Our starting design is a 66-residue minibinder that lays a strand alongside a strand of its target, an IrrE N-terminal-like domain-containing protein from Bifidobacterium. Every structure and binding outcome here is a computed prediction, and nothing is measured.

The target: MVAVLPVSAHLNYGPMRMLLYEVAPGLTVGSAILAGDLHGVYDLLHDTIVIDRTMTYTRKRCTLVHELVHHAYGDRGHQREHRCRIVTARLLIDEQEYASAETMYEGDPWLMADELNVTVQIVLDYREWLNERGR

The starting design: MPYSVILRKPAIEEYTDDDGNHVRIFEFVAPNPDDPNDRYVYKLTIKQDKDGDLDVESSILRKVEN

Predicted starting complex, target first:
Amino acid sequence: MVAVLPVSAHLNYGPMRMLLYEVAPGLTVGSAILAGDLHGVYDLLHDTIVIDRTMTYTRKRCTLVHELVHHAYGDRGHQREHRCRIVTARLLIDEQEYASAETMYEGDPWLMADELNVTVQIVLDYREWLNERGR
Amino acid sequence: MPYSVILRKPAIEEYTDDDGNHVRIFEFVAPNPDDPNDRYVYKLTIKQDKDGDLDVESSILRKVEN
Repeated sequence: MVAVLPVSAHLNYGPMRMLLYEVAPGLTVGSAILAGDLHGVYDLLHDTIVIDRTMTYTRKRCTLVHELVHHAYGDRGHQREHRCRIVTARLLIDEQEYASAETMYEGDPWLMADELNVTVQIVLDYREWLNERGR
Repeated sequence: MPYSVILRKPAIEEYTDDDGNHVRIFEFVAPNPDDPNDRYVYKLTIKQDKDGDLDVESSILRKVEN
């Protein structure tokens, strides 16, 4: 069920969590201090997402969307992590804003990530998607 | 690299405690983001109360030795 993800390039972590209560009542989202450097856990059998509480809001935003993509695709062992990264980046980045940021910062992914309010990895994943389109 | 883990298998222990909370305990192997060549055994306990609120504990039990 991919049709109802409360995600956009401009929706921040807090509002996104609030919308999940309405649009995905079967999904539980919580936060906790996670051991190691785990960012998120998805308990498939109980439709439960746990986000590491200690992360910045930007990282929490990106991690939550990543878990929502796994949830939406019903990851029963066939979804490749690559697909999840690409879809996540496409949900979090507006194409026109990416193009403007790339011009403004001469392709510096760190400055672009800050401008777009995503992690650097999201910028790199979006760039990978553009390359896969034959650009 | 996002460090997300999908728990596809049943919990190693799952029960309702005396207060009516649903408790699930997982053990799983995952890489450490700081050293992706190393793998660690994690323990994760998810306790959910009747309102749906979660109380989660996690720890690293040991490094996987090869």

Binder residues Y3, V5 and L7 pair, backbone to backbone, with the target stretch from H39 to L44. Further along, the binder's R24 forms a salt bridge with target D43, and nonpolar side chains from its other strands cover target A32, L38, V41 and V50.

We begin with M1L+I6W. Binder M1 grazes target Q121, while I6, on the first strand, rests against target Y42 and H70. The takeaway is that predicted binding holds steady, so we keep the start. L1 has no lasting contact. W6 reaches further, adding target L44, E67 and R76 through H78, yet the pair gains nothing from that larger footprint.

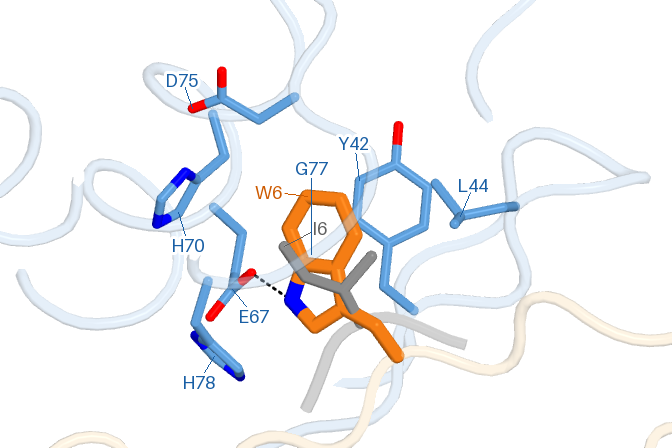
I6W, with the old side chain gray, the new one orange, and target residues including Y42, E67 and H70 blue. Each close-up shows one of several predicted models, with close polar atoms joined by dashes; the text follows the consensus of the predictions, so the two can differ.

Next comes Y3R+I6V. Binder Y3 lies in a loop against target H39, and I6 against target Y42 and H70. Carrying both replacements, the binder is predicted to bind better, and becomes the best design so far. R3 keeps the backbone pairing and adds a salt bridge to target D37, while V6 retains isoleucine's partners. The complementary charge may help, but neither replacement is tested alone.

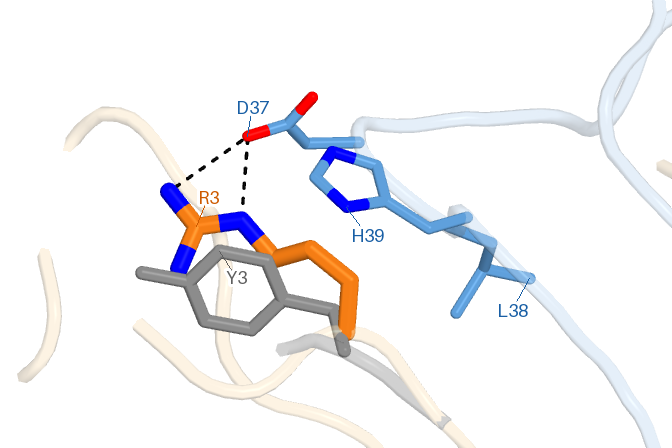
Y3R beside target D37, L38 and H39.

K9V changes a loop lysine that only brushes target L45. Built from the best design so far, this mutant is a much weaker binder in the model. Valine brushes L45 too, and binder R24 loses a hydrogen bond to target T48, but the contacts hardly explain so large a drop.

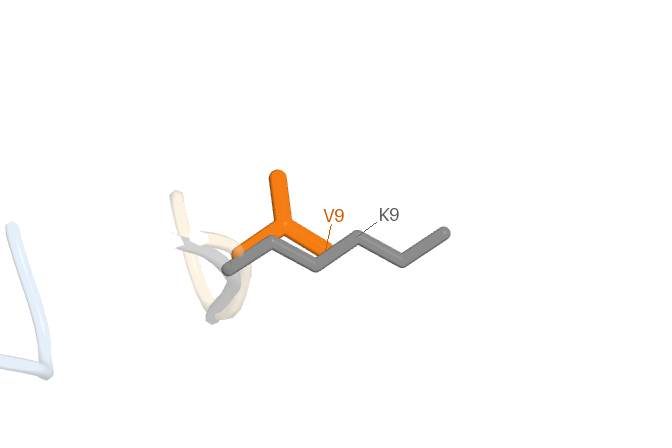
K9V, with no target residue near enough to draw.

M1G removes the first side chain, which by now has no stable partner. Looking at M1G, the predicted verdict is favorable, and we carry it forward. Glycine has no stable partner either, and binder R3 even loses its salt bridge, so the cause of the gain is unclear.

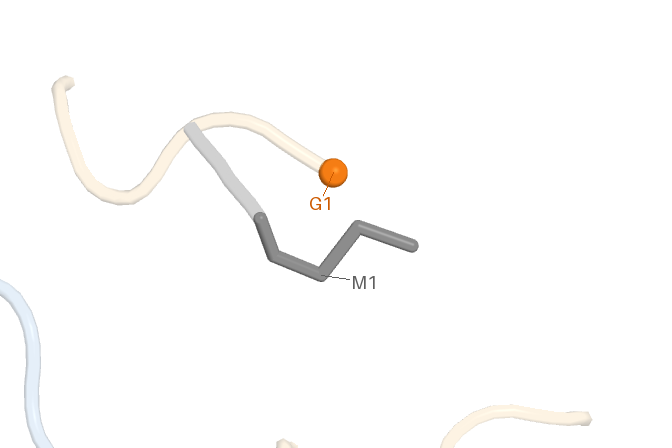
M1G, with no target residue within drawing range.

V56W+S58D alters the fifth strand, where V56 sits on target A32 and V50, and S58 hydrogen-bonds to the backbone of target I33 and A35. Per the model, binding moves sharply downward. The mutant cannot be placed reliably. Tryptophan may be too bulky, or aspartate's charge unwelcome against that backbone.

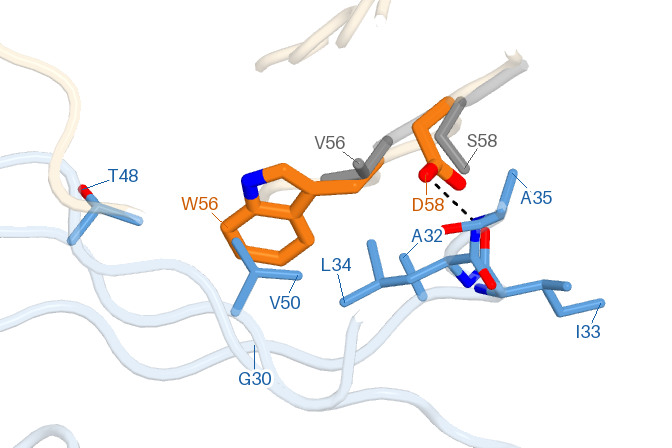
V56W+S58D among target residues including A32, I33, A35 and V50.

In V5L+Q48N, binder V5 pairs with the backbone of target G40 and Y42, and Q48, on the fourth strand, skims target T28. Next to the best design so far, this mutant is expected to bind far worse. L5 stays paired and now touches target L38, while N48 still skims T28. Binder F26, Y42 and S58 all lose contacts, so leucine might be pushing the surfaces apart, though Q48N could contribute.

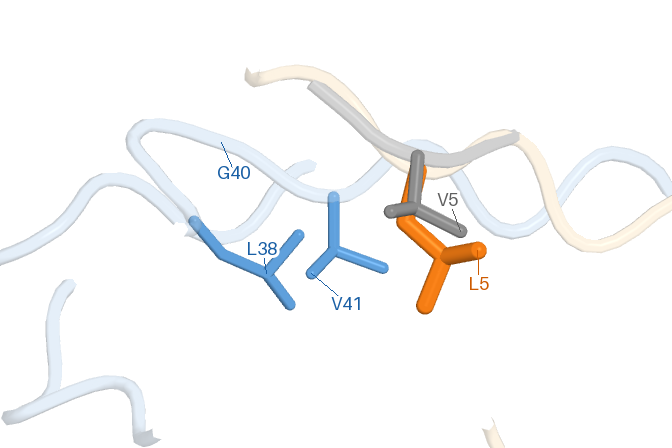
V5L with target L38, G40 and V41.

R24L replaces the third-strand arginine that bridges to target D43 and leans on target H46. Here's the takeaway: computed binding deteriorates greatly. Leucine still meets H46, but the salt bridge goes, as does binder E14's hydrogen bond to that histidine. Leaving the target's aspartate without its positive partner is a likely cost.

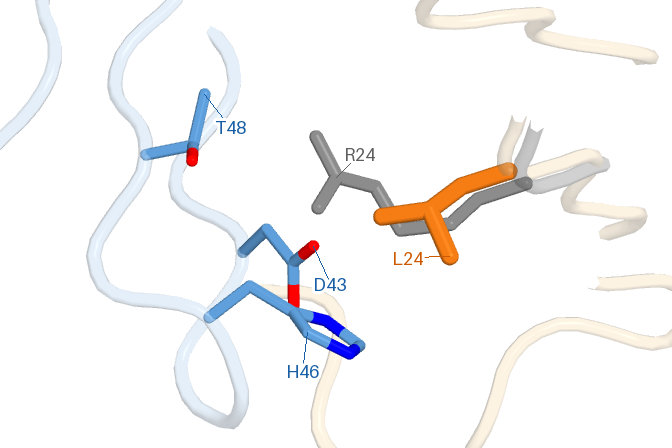
R24L facing target D43, H46 and T48.

Now take S4T+H22N. On the binder's first strand, S4 hydrogen-bonds to target E67; on its third, H22 just reaches target H46. Carrying this pair, the binder is predicted to bind like the best design so far, which stays in place. T4 lies against target G40, H66 and E67 and bonds to H66 instead, while N22 loses touch. Keeping a small hydroxyl side chain may be enough.

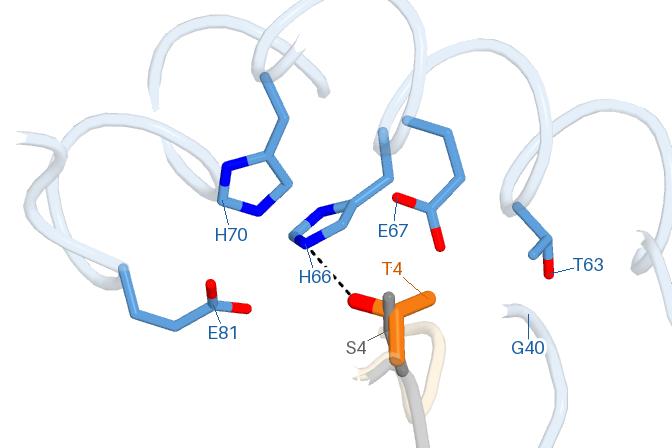
S4T near target G40, H66 and E67.

A11P+P33G changes two loop positions: A11 has no regular partner, and P33 rests on target G36. Built from the best design so far, this mutant is the stronger predicted binder and takes its place. P11 meets target H46, the binder's G33 and N32 hydrogen-bond to target D37, and its R3 regains the salt bridge. Stiffening one loop and freeing another could each help; we cannot divide the credit.

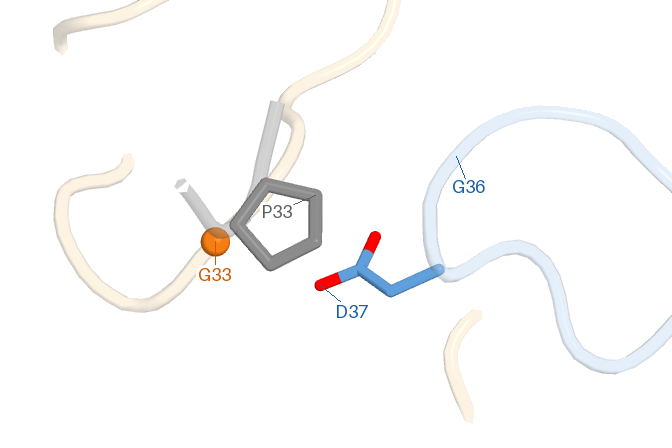
P33G alongside target G36 and D37.

G1D puts an acid at the binder's tip, where glycine's backbone now bonds to target Q121. For this replacement, the computed verdict is unfavorable. D1 bonds to target H39 and E81 instead, and binder S58 loses contact with target I33 and L34. The new attachments may pull the binder out of position.

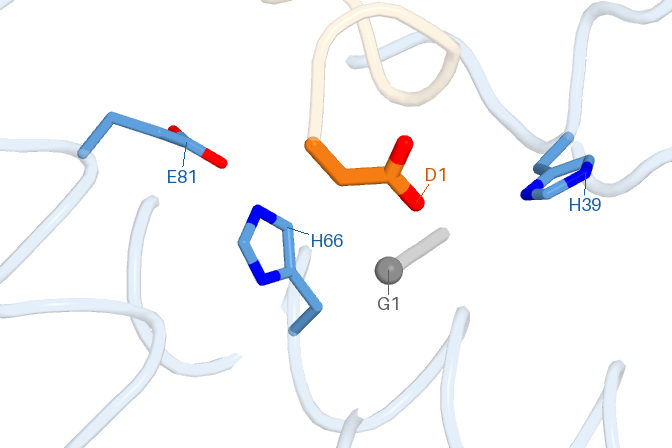
G1D near target H39, H66 and E81, with the old binder laid onto the new pose.

E14R reverses the charge of a second-strand residue that hydrogen-bonds to target H46. Per the model, binding moves neither up nor down, so E14 stays. Arginine only grazes the histidine, suggesting that this hydrogen bond is dispensable.

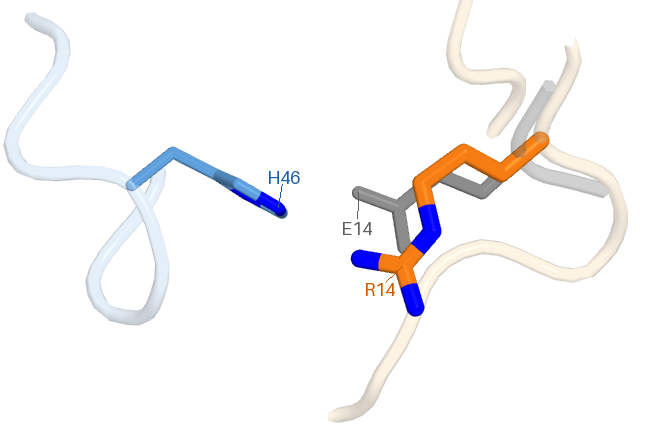
E14R beside target H46.

L44M changes the binder's fourth-strand leucine, which covers target V41. Next to the best design so far, the mutant is predicted to bind about equally well, and is set aside. Methionine covers V41 too, plausibly because it is similarly nonpolar and close in size.

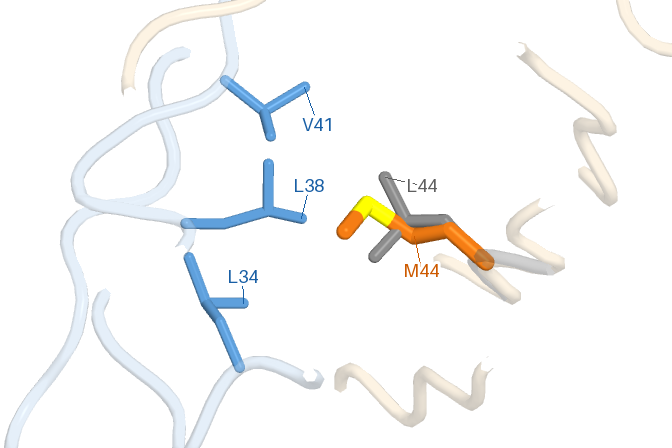
Binder L44M with target L34, L38 and V41.

In F28N+G52I, third-strand F28 lies against target L38, and fifth-strand G52 scarcely meets target T28. The takeaway here is that modelled binding deteriorates severely. N28 makes no lasting contact, I52 reaches target M18 and Y21, and binder R3 loses its salt bridge. Lost nonpolar cover, a shift forced by the isoleucine, or both could be responsible.

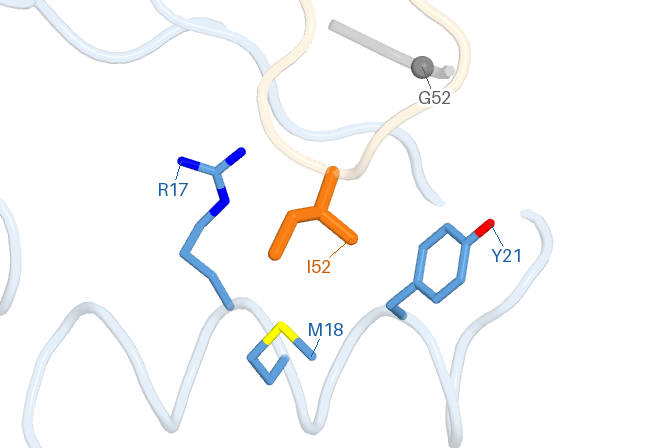
G52I by target R17, M18 and Y21, with the old binder superimposed on the new pose.

V5A+L54G trims V5, paired with target G40 and Y42, and fifth-strand L54, which sits on target T28. Carrying these, the binder is predicted to bind far worse than the best design so far. No trustworthy arrangement emerges. Alanine and glycine bury less surface and favor strands less, so either might undermine the sheet.

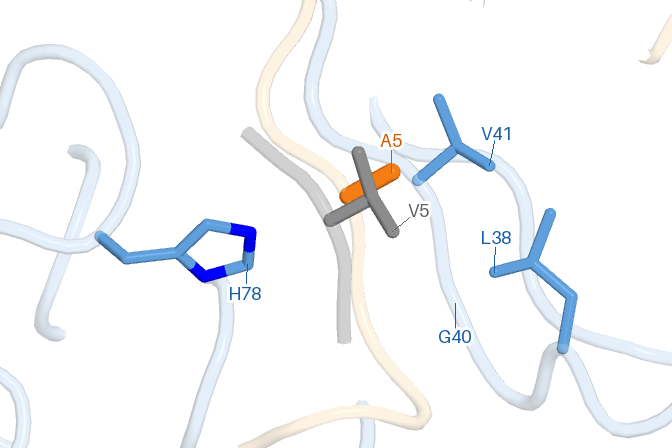
V5A with target L38, G40, V41 and H78.

H22T+N32Y changes H22, at the fringe of target H46, and loop residue N32, which touches target G36 and bonds to the backbone of target D37. Built from the best design so far, the mutant is neither stronger nor weaker in the model, and is not kept. T22 has no steady partner, while Y32 lies across G36 and D37, perhaps trading a bond for packing. Notably, binder R24 swaps its salt bridge for a hydrogen bond to target H46.

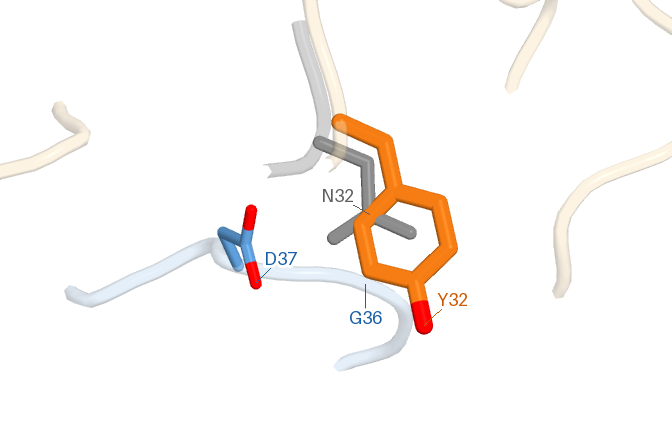
N32Y next to target G36 and D37.

S58V+S59T returns to the fifth strand, where S58 bonds to the backbone of target I33 and A35, and S59 brushes A35. Looking at this pair, the predicted verdict is unfavorable. V58 touches target L34 and A35 without those bonds, and T59 makes no regular contact. The missing hydroxyl at 58 is a plausible cause, though it is not isolated.

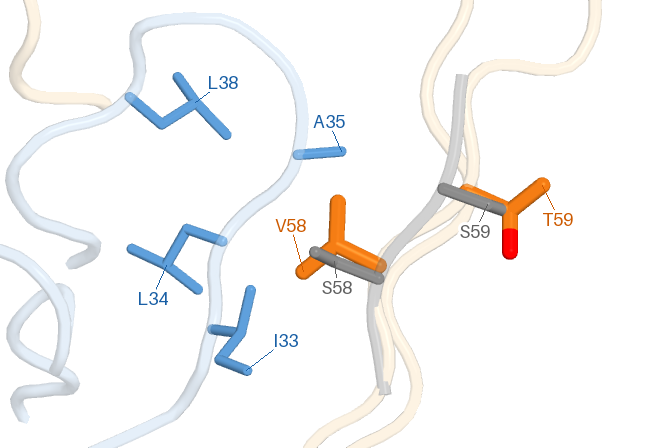
S58V+S59T with target I33, L34, A35 and L38.

In V6F+Q48N, binder V6 rests on target Y42 and H70, and Q48 now hydrogen-bonds to target T28. Per the model, binding moves downward. F6 adds target L44, G77 and H78, but N48 lets go of T28 and binder R8 loses a salt bridge to target D75. Since tryptophan is tolerated at 6 in an earlier background, these polar losses may matter more than bulk itself.

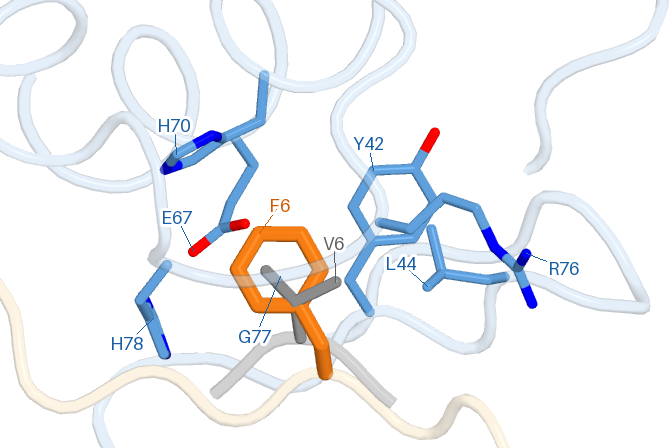
V6F among target residues including Y42, L44, H70 and H78.

S59Y enlarges the serine that lightly touches target A35. Next to the best design so far, this mutant is expected to bind about as well, so serine remains. Tyrosine's contact is just as faint, probably because this position points away from the interface.

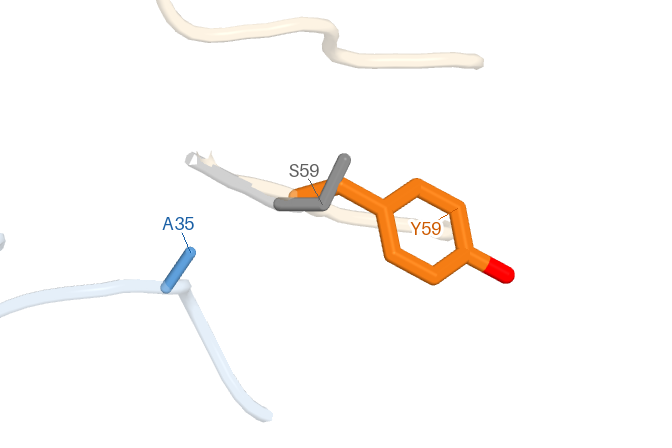
S59Y near target A35.

In G33S+Y42M, binder G33 bonds through its backbone to target D37, and the binder's fourth-strand Y42 covers target A35 and L38. Our takeaway is that predicted binding holds steady, and neither replacement is kept. M42 retains only A35, while binder S33 and N32 lose their hold on the target loop. Those contacts appear expendable, or are offset by new ones from binder S4.

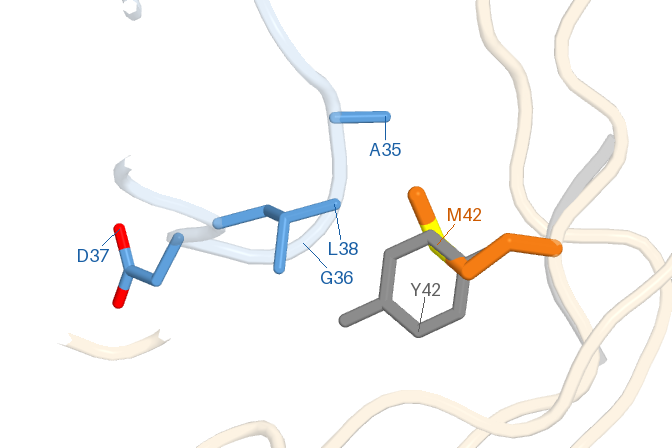
Binder Y42M opposite target A35, G36, D37 and L38.

The best design overall carries M1G+Y3R+I6V+A11P+P33G. It is predicted to bind far better than the start, with a confidently modelled interface.

Its sequence: GPRSVVLRKPPIEEYTDDDGNHVRIFEFVAPNGDDPNDRYVYKLTIKQDKDGDLDVESSILRKVEN

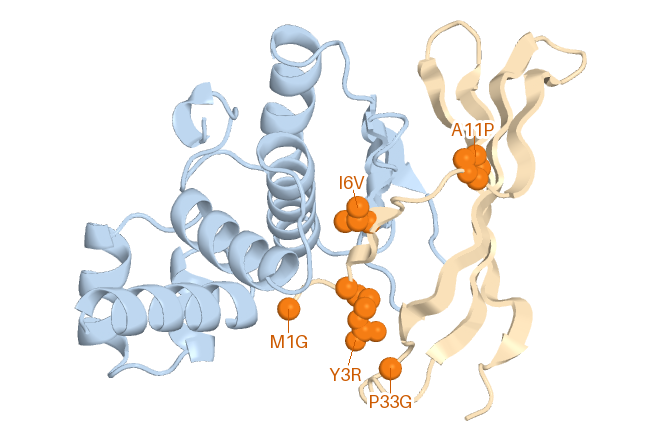
The final complex, with the target pale blue, the binder pale orange, and side chains that differ from the start as orange spheres.

So what does this target want? The predictions favor backbone pairing from binder positions 3, 5 and 7 to target H39 through L44, with valines at binder 5 and 6 and a small hydroxyl side chain at 4. They favor keeping the binder's nonpolar face: F28 on target L38, leucine or methionine at 44 on target V41, L54 on target T28, and V56 on target A32 and V50.

Around that face, they favor arginine at binder 24, near target D43 and H46, along with lysine at 9 and glycine at 1, whose benefits the contacts leave unexplained. Paired replacements also support the binder's R3 near target D37, S58 against the target backbone, and P11 together with G33.

The predictions argue against nonpolar replacements at binder 9 or 24 and aspartate at 1. With less certainty about individual causes, they discourage resizing V5, shortening Q48, stripping F28 or L54, adding bulk at 52 or 56, and losing the hydroxyl at 58. Touching more of this target does not by itself improve predicted binding.